The target is an acetyltransferase.

Target sequence: MRVLHIAAGKYQEASVSLLQKGEWTGTLKKRFDFDWEKEEQYEVYKITVTGDNSIQGLMSLLTIAPELRLEIRLLESARENIGSAKVYDRIAGCLIAFACKLAFKRGFGGFVSLVPKTELIAHYIAKYNFFPQGKHLAIDGDASFTLITEYLENDSK

Starting binder sequence: MSEGLTPEERRAEYREIIRELRPSIRALKKLVRKLKRALKSGKATKEEVEETEIKIERLAASIAYYKYLLRQ

Co-folded model of the target and the binder:
Amino acid sequence: MRVLHIAAGKYQEASVSLLQKGEWTGTLKKRFDFDWEKEEQYEVYKITVTGDNSIQGLMSLLTIAPELRLEIRLLESARENIGSAKVYDRIAGCLIAFACKLAFKRGFGGFVSLVPKTELIAHYIAKYNFFPQGKHLAIDGDASFTLITEYLENDSK
Amino acid sequence: MSEGLTPEERRAEYREIIRELRPSIRALKKLVRKLKRALKSGKATKEEVEETEIKIERLAASIAYYKYLLRQ
């Protein structure tokens, strides 16, 4: 998977992995606004860029097995990746696409959901092709496959 | 510095995922047949059949995804 270093105008390799126990330190509070310590009971993934030791984004996942559904509880880019002076682009896209890939791997058909802030609903629909489903947004099937191709498998161009 | 699977290791992973999912889809197909008979006799609901069919579709989509990757 690749993120865009905006100032350099270059794609860089990134990886998503589980947040390790030693990484739940107060250092996260310096770079993230959400209280990630409260998410320790869930699957929390980090995204890191090759050659940069900093955690660039976090995502908390909850498996809802009776519905074959993977819920994104929280998704946050590091402060340096928010706003007009962001360092890396595609952080959220890579994390969402990784959740879609996990949802295929677990037999959920790529079925992923989230409950965004009201002001972000249009953004998730327009940018990632989520659709409204009850109280949350959801994505599955071909739309989830499209995100995987866009963010995780675009290394040939 | 970066870790990566070889093409052969990725293909083996894809085959293993398909192998792990097949028992679940077989079990759900058996269940849906039982539910459809029970629906006709009033011992099951239309919602139970539809929920099981949706689960079959989700598992089938996951298997199809990995079969597609094996053909690349």

The structures and binding effects described here are a model's best guesses, not laboratory measurements.

Round 1 changed serine 62 to glutamate and tyrosine 66 to arginine, both in the binder's second helix. Ser62 had nestled against the target's Phe104 and Gly107, hydrogen bonding to the backbone of Phe104, Phe108 and Gly109. Tyr66 had rested on Phe104 and Lys105 and bonded to the latter's backbone. The binder with both substitutions was predicted to badly underperform the running best, here the starting design. It had no reliable placement. Glutamate may have crowded the backbone, or arginine may have repelled Lys105.

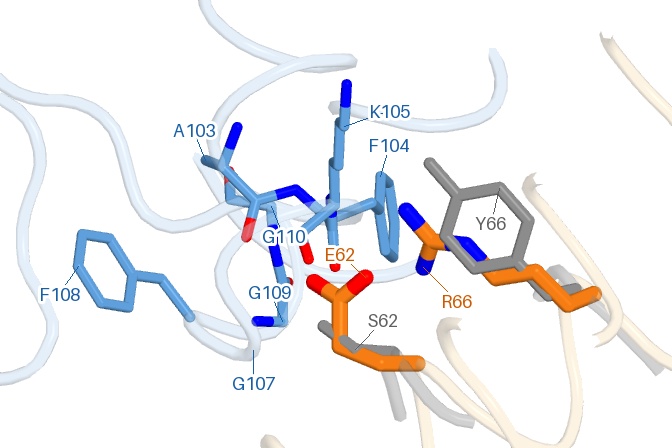
Serine 62 to glutamate and tyrosine 66 to arginine, overlaid on the earlier pose near Phe104 and Lys105, with old side chains gray, new ones orange and target residues blue. Throughout, dashed lines are the polar contacts of just the one model drawn; the text counts only contacts that most of the models share.

Round 2 changed leucine 21 to tyrosine in the first helix and leucine 59 to arginine in the second. Both leucines had touched the target's Gly107. In this variant, predicted recognition of the target was far poorer than in the running best. No convincing complex emerged. Larger side chains may not have fit so close to the target's backbone, though the pairing obscured which one mattered.

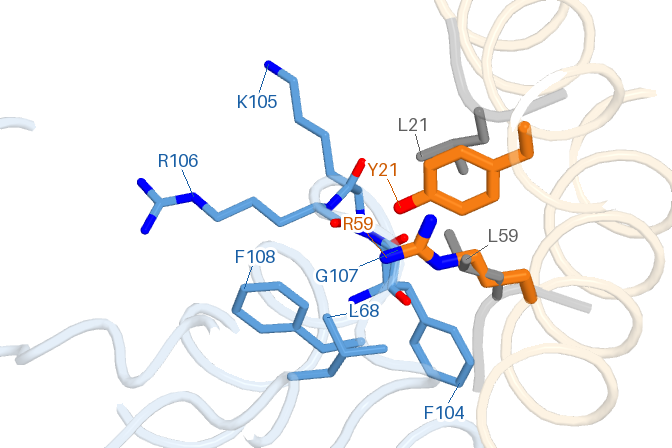
Leucine 21 to tyrosine and leucine 59 to arginine, overlaid on the earlier pose near the target's Leu68 and Gly107.

Round 3 changed methionine 1 to asparagine at the binder's loose N-terminus, which had no lasting contact with the target. The computed affinity held steady. Asparagine found no regular partner either, and the substitution was not kept.

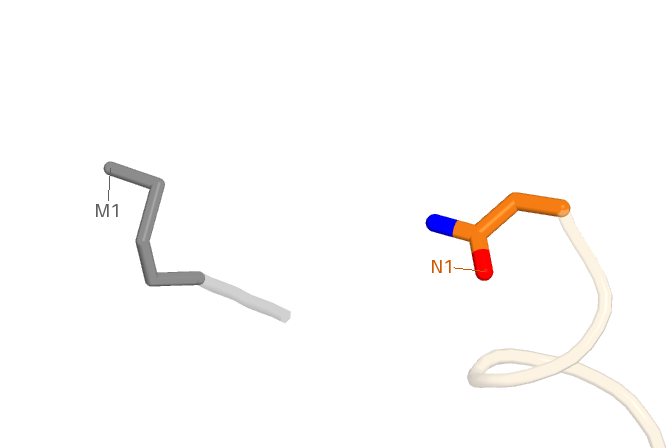
Methionine 1 to asparagine, with no target residue close enough to draw.

Round 4 combined methionine 1 to asparagine with leucine 59 to lysine, replacing the free terminal residue and a leucine that touched the target's Gly107. Grafting these onto the running best improved its predicted grip, and both were carried forward. Lys59 lay against the target's Leu68, while Asn1 only grazed Lys105. The binder's Arg58 traded a hydrogen bond to Glu67's backbone for a salt bridge with Asp140. Since Asn1 alone had been neutral, lysine probably deserved the credit, perhaps by letting its neighbor settle differently.

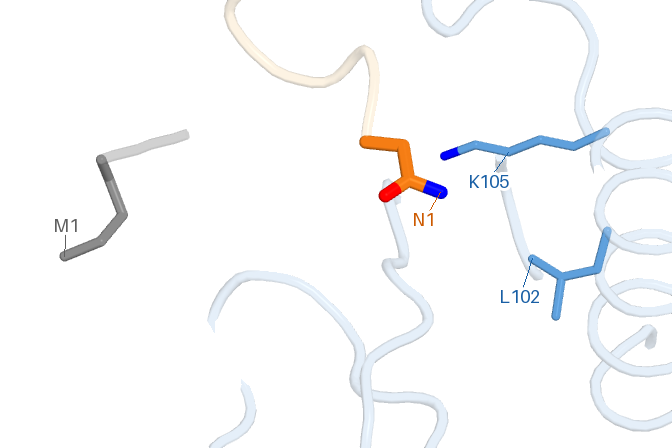
Methionine 1 to asparagine, shown near the target's Leu102 and Lys105.

Round 5 changed lysine 59 to tryptophan, replacing the flexible chain that lay on the target's Leu68. The binder with tryptophan was expected to fall far short of the running best. Trp59 touched both Leu68 and Gly107, but the binder's Leu21 lost contact with Gly107. The bulky double ring may have wedged that part of the interface open.

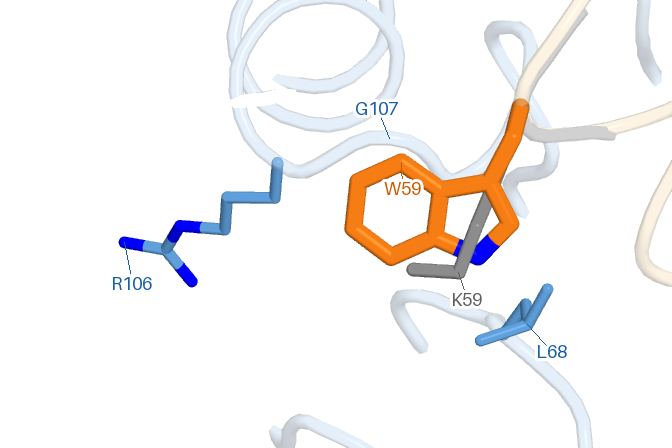
Lysine 59 to tryptophan beside the target's Leu68, Arg106 and Gly107.

Round 6 changed serine 62 to histidine, at the position that hydrogen bonded to the backbone of the target's Phe104, Phe108 and Gly109. Modelled recognition was much poorer than in the running best. The variant could not be placed with confidence. As with the earlier glutamate, the likely trouble was a large side chain in a space suited to a small hydroxyl.

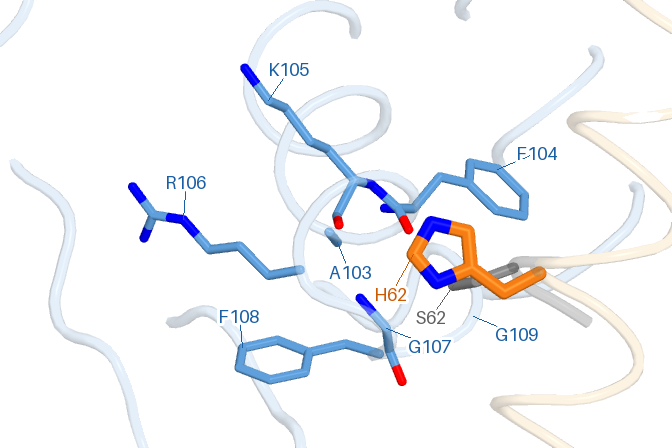
Serine 62 to histidine, overlaid on the earlier pose among the target's Phe104, Gly107, Phe108 and Gly109.

Round 7 changed tyrosine 66 to histidine, where the ring rested on the target's Phe104 and Lys105. The predicted affinity improved, and this variant became the running best. His66 kept both partners. The binder's Tyr65 gained contact with the target's Ile148, while Ile17 drew away from Lys105. A smaller ring may have preserved the packing while letting the helix sit more snugly.

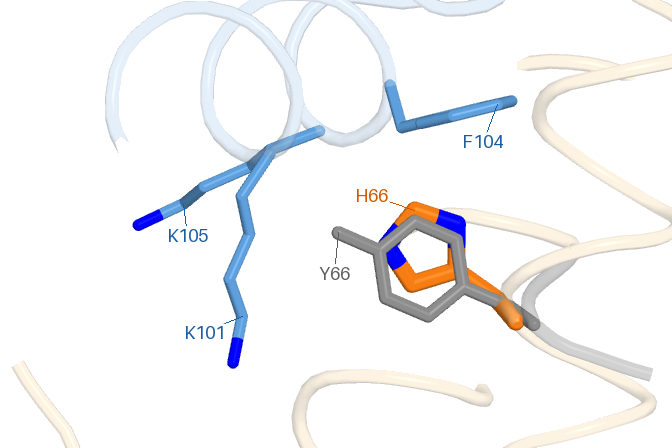
Tyrosine 66 to histidine beside the target's Lys101, Phe104 and Lys105.

Round 8 changed lysine 34 to arginine, at a first-helix position with no persistent target contact. The swap left the modelled grip essentially unchanged and was not kept. Arginine also stayed clear of the target, so exchanging one positive charge for another presumably mattered little.

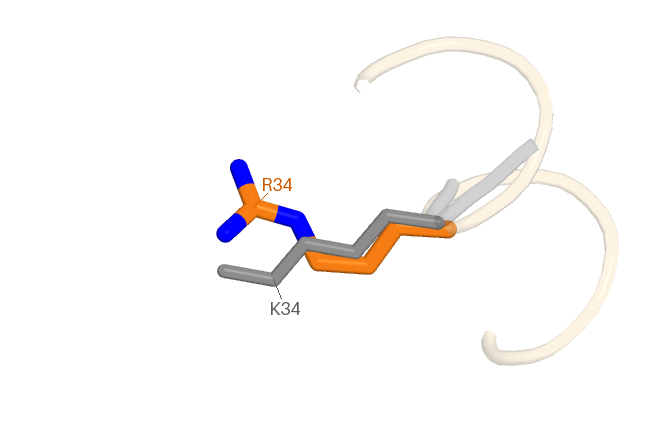
Lysine 34 to arginine, with no target residue within drawing range.

Round 9 changed arginine 58 to alanine in the second helix. Arg58 had packed among the target's Leu68, Phe108, Gly109 and Phe111, formed the salt bridge with Asp140, and shared a backbone hydrogen bond with Gly109. The binder with alanine was predicted to trail the running best by a wide margin. It had no dependable pose, probably because a methyl group could neither cover the hydrophobic patch nor pair with the acid.

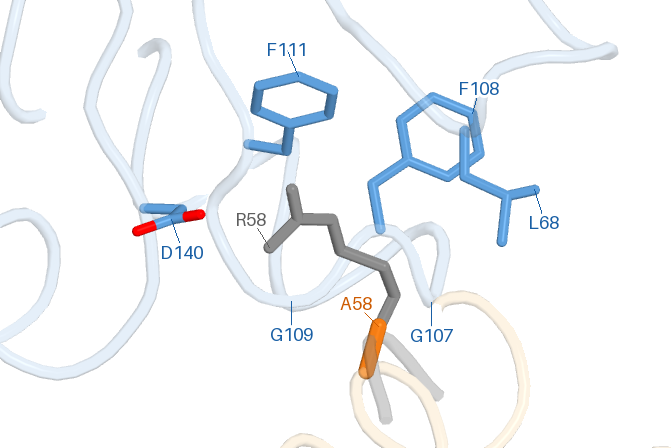
Arginine 58 to alanine, overlaid on the earlier pose near the target's Leu68, Phe111 and Asp140.

Round 10 changed lysine 55 to glutamate and arginine 58 to tyrosine. Lys55, a helical turn before Arg58, had shared the target's Leu68 with it and hydrogen bonded to Pro66's backbone. Computed recognition was far weaker than in the running best. The binding position was uncertain. Glutamate could not donate lysine's hydrogen bond and tyrosine could not form a salt bridge, so either might have been responsible.

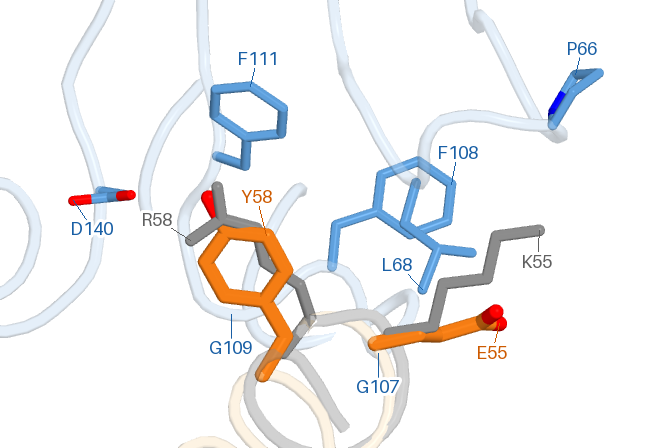
Lysine 55 to glutamate and arginine 58 to tyrosine, overlaid on the earlier pose near the target's Pro66, Leu68 and Asp140.

Round 11 changed leucine 69 to phenylalanine near the end of the second helix, where leucine had no regular target partner. The predicted affinity stayed about level, and the substitution was set aside. Phe69 reached the target's Phe145 and Glu153, and the binder's Ile17 returned to Lys105. The added contacts did not explain the flat result, though they may have been too peripheral to help.

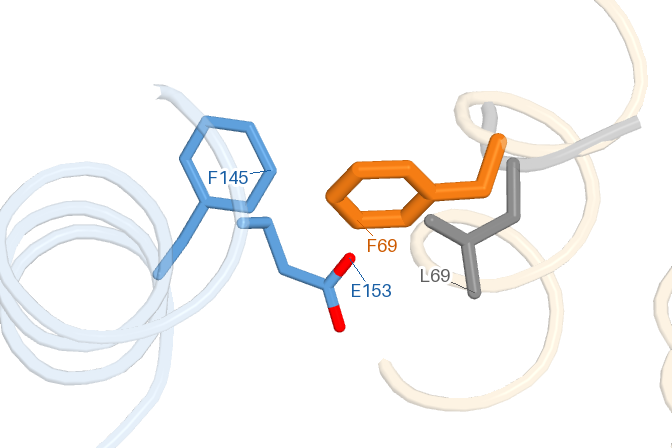
Leucine 69 to phenylalanine beside the target's Phe145 and Glu153.

Round 12 changed arginine 58 to lysine, at the position linking the target's Leu68, Phe108 and Phe111 with Asp140. Grafting lysine onto the running best loosened its predicted grip. Lys58 kept the hydrophobic contacts and the salt bridge but no longer packed against Gly109 or Asp140. The binder's Lys55 lost its bond to Pro66, although Ile17 again met Lys105. A long, positive side chain apparently did part of the job, while arginine's broad, flat tip fitted better.

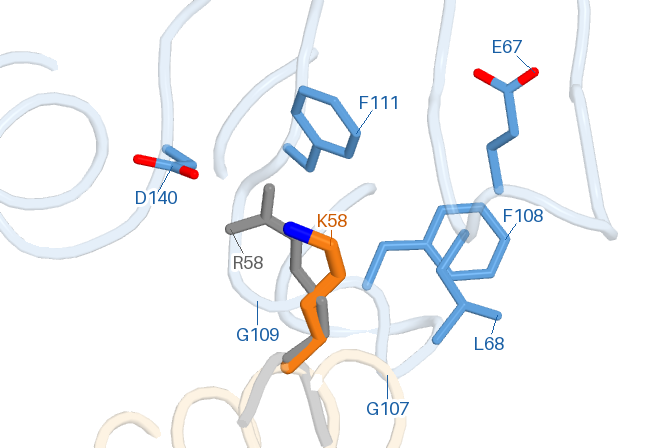
Arginine 58 to lysine among the target's Leu68, Phe108, Phe111 and Asp140.

Round 13 changed leucine 21 to tyrosine on its own, where leucine touched the target's Gly107. This binder was predicted to perform far worse than the running best. Tyr21 kept that contact and added hydrogen bonds to the backbone of Lys105 and Gly107. However, the binder's Lys55 lost its bond to Pro66, Lys59 left Leu68, and Ser62 stopped packing against Phe104. The longer side chain probably propped the second helix away from the target, which may also have contributed in round 2.

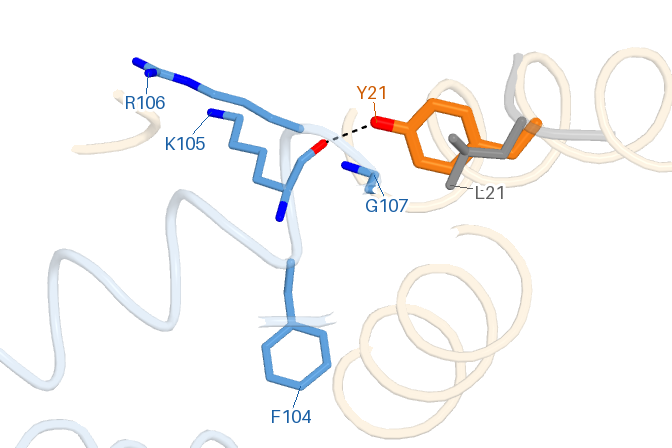
Leucine 21 to tyrosine beside the target's Lys105, Arg106 and Gly107.

Round 14 changed lysine 59 to histidine, at the position lying against the target's Leu68. Predicted recognition improved over the running best, and histidine was carried forward. His59 kept Leu68 and added a hydrogen bond to Gly107's backbone. Its compact, polar ring seemed able to serve both partners without tryptophan's bulk.

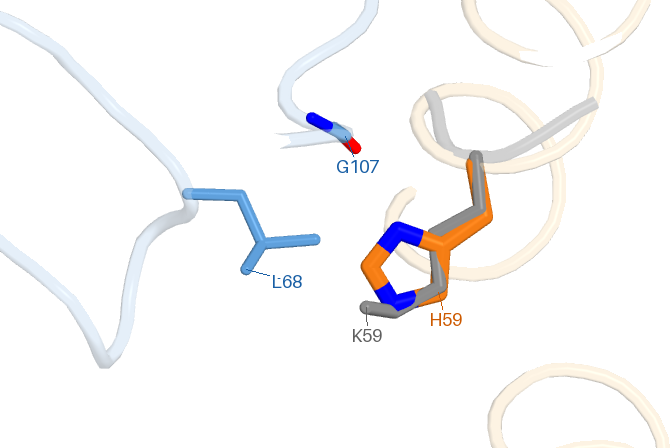
Lysine 59 to histidine beside the target's Leu68 and Gly107.

Round 15 changed lysine 55 to tryptophan and arginine 58 to serine. Both old residues had touched the target's Leu68, with Lys55 also bonding to Pro66 and Arg58 to Asp140. The computed affinity declined sharply. No credible complex was found. Losing arginine's reach and charge could have been enough, so tryptophan's own effect remained unknown.

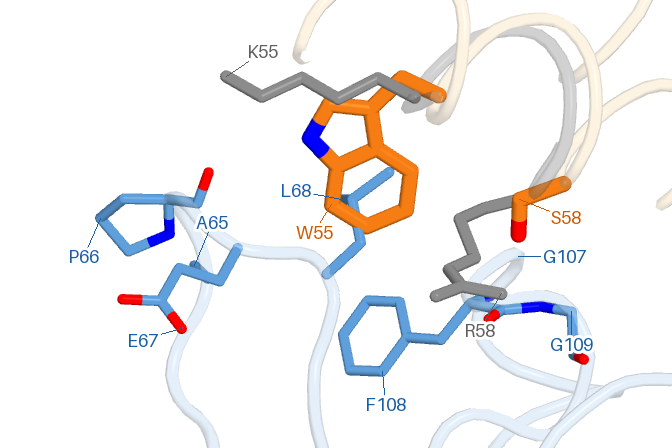
Lysine 55 to tryptophan and arginine 58 to serine, overlaid on the earlier pose near the target's Pro66 and Leu68.

Round 16 changed arginine 58 to leucine and tyrosine 65 to glutamate. Arg58 had supplied the salt bridge to the target's Asp140, and Tyr65, farther along the helix, had covered Phe104, Phe145 and Ile148. Together the substitutions greatly loosened the modelled grip. The variant lacked a trustworthy pose. Leucine could not pair with the acid, and glutamate put a charge against a hydrophobic patch, but their costs could not be separated.

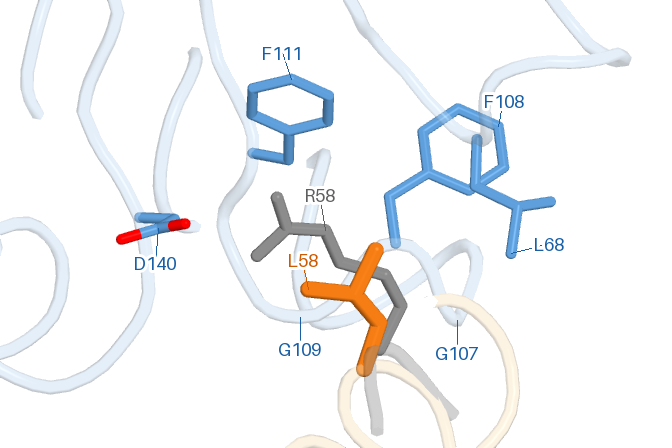
Arginine 58 to leucine, overlaid on the earlier pose near the target's Leu68, Phe111 and Asp140.

Round 17 changed isoleucine 17 to threonine and histidine 59 to glutamine. Ile17, in the first helix, had only brushed the target's Lys105, while His59 had touched Leu68 and bonded to Gly107. The binder with this pair was expected to underperform the running best. Thr17 still skimmed Lys105, and Gln59 kept Leu68 but missed the hydrogen bond. The binder's Glu13 lost its salt bridge with Lys105, and Arg58 no longer packed against Asp140. Either substitution could have unsettled these contacts.

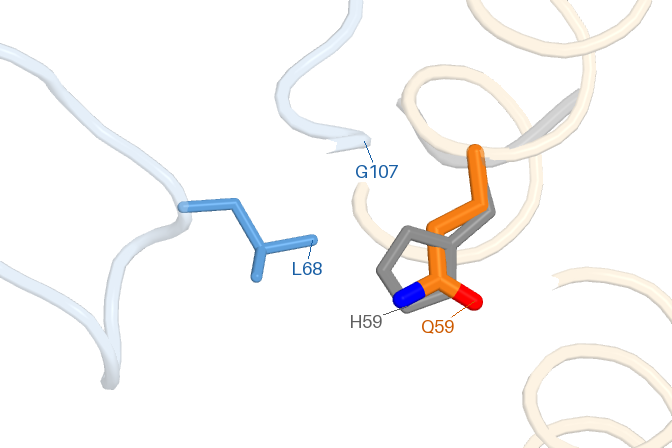
Histidine 59 to glutamine beside the target's Leu68 and Gly107.

The best design overall came from round 14 and carried methionine 1 to asparagine, leucine 59 to histidine and tyrosine 66 to histidine. It was predicted to bind far better than the starting design, with a confidently modelled interface.

Final binder sequence: NSEGLTPEERRAEYREIIRELRPSIRALKKLVRKLKRALKSGKATKEEVEETEIKIERHAASIAYHKYLLRQ

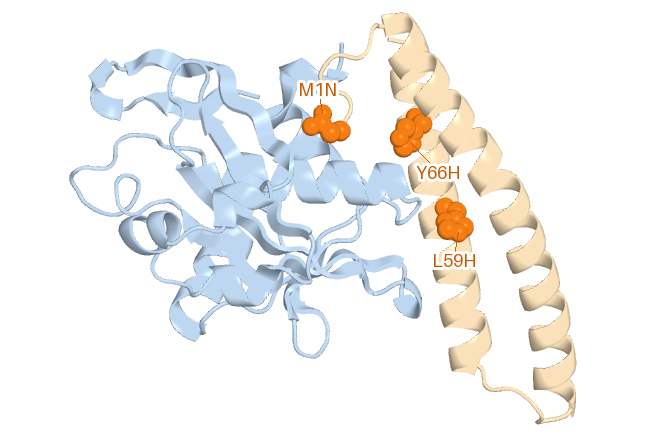
The final complex, with the target pale blue, the binder pale orange and the substituted side chains as orange spheres.

The predictions favor a binder whose second helix sits close to the target's loop from Gly107 to Phe111. They favor arginine at binder position 58, spanning Leu68, Phe108 and Phe111 and pairing with Asp140, and a small serine at 62 to bond with the backbone. Histidine suits 59, where it packs and hydrogen bonds, and 66, where it rests on Phe104 and Lys105.

Around that core, the modelled binder holds Pro66 and Leu68 with Lys55, covers the Phe145 patch with Tyr65 and Tyr68, and pairs Glu13 with Lys105, though none of these was tested alone. Substitutions at binder positions 1, 34 and 69 made little predicted difference. The predictions argue against replacing Arg58 and against bulk near the target's Gly107, such as tyrosine at 21, tryptophan at 59 or histidine at 62, even when the larger residue makes new contacts.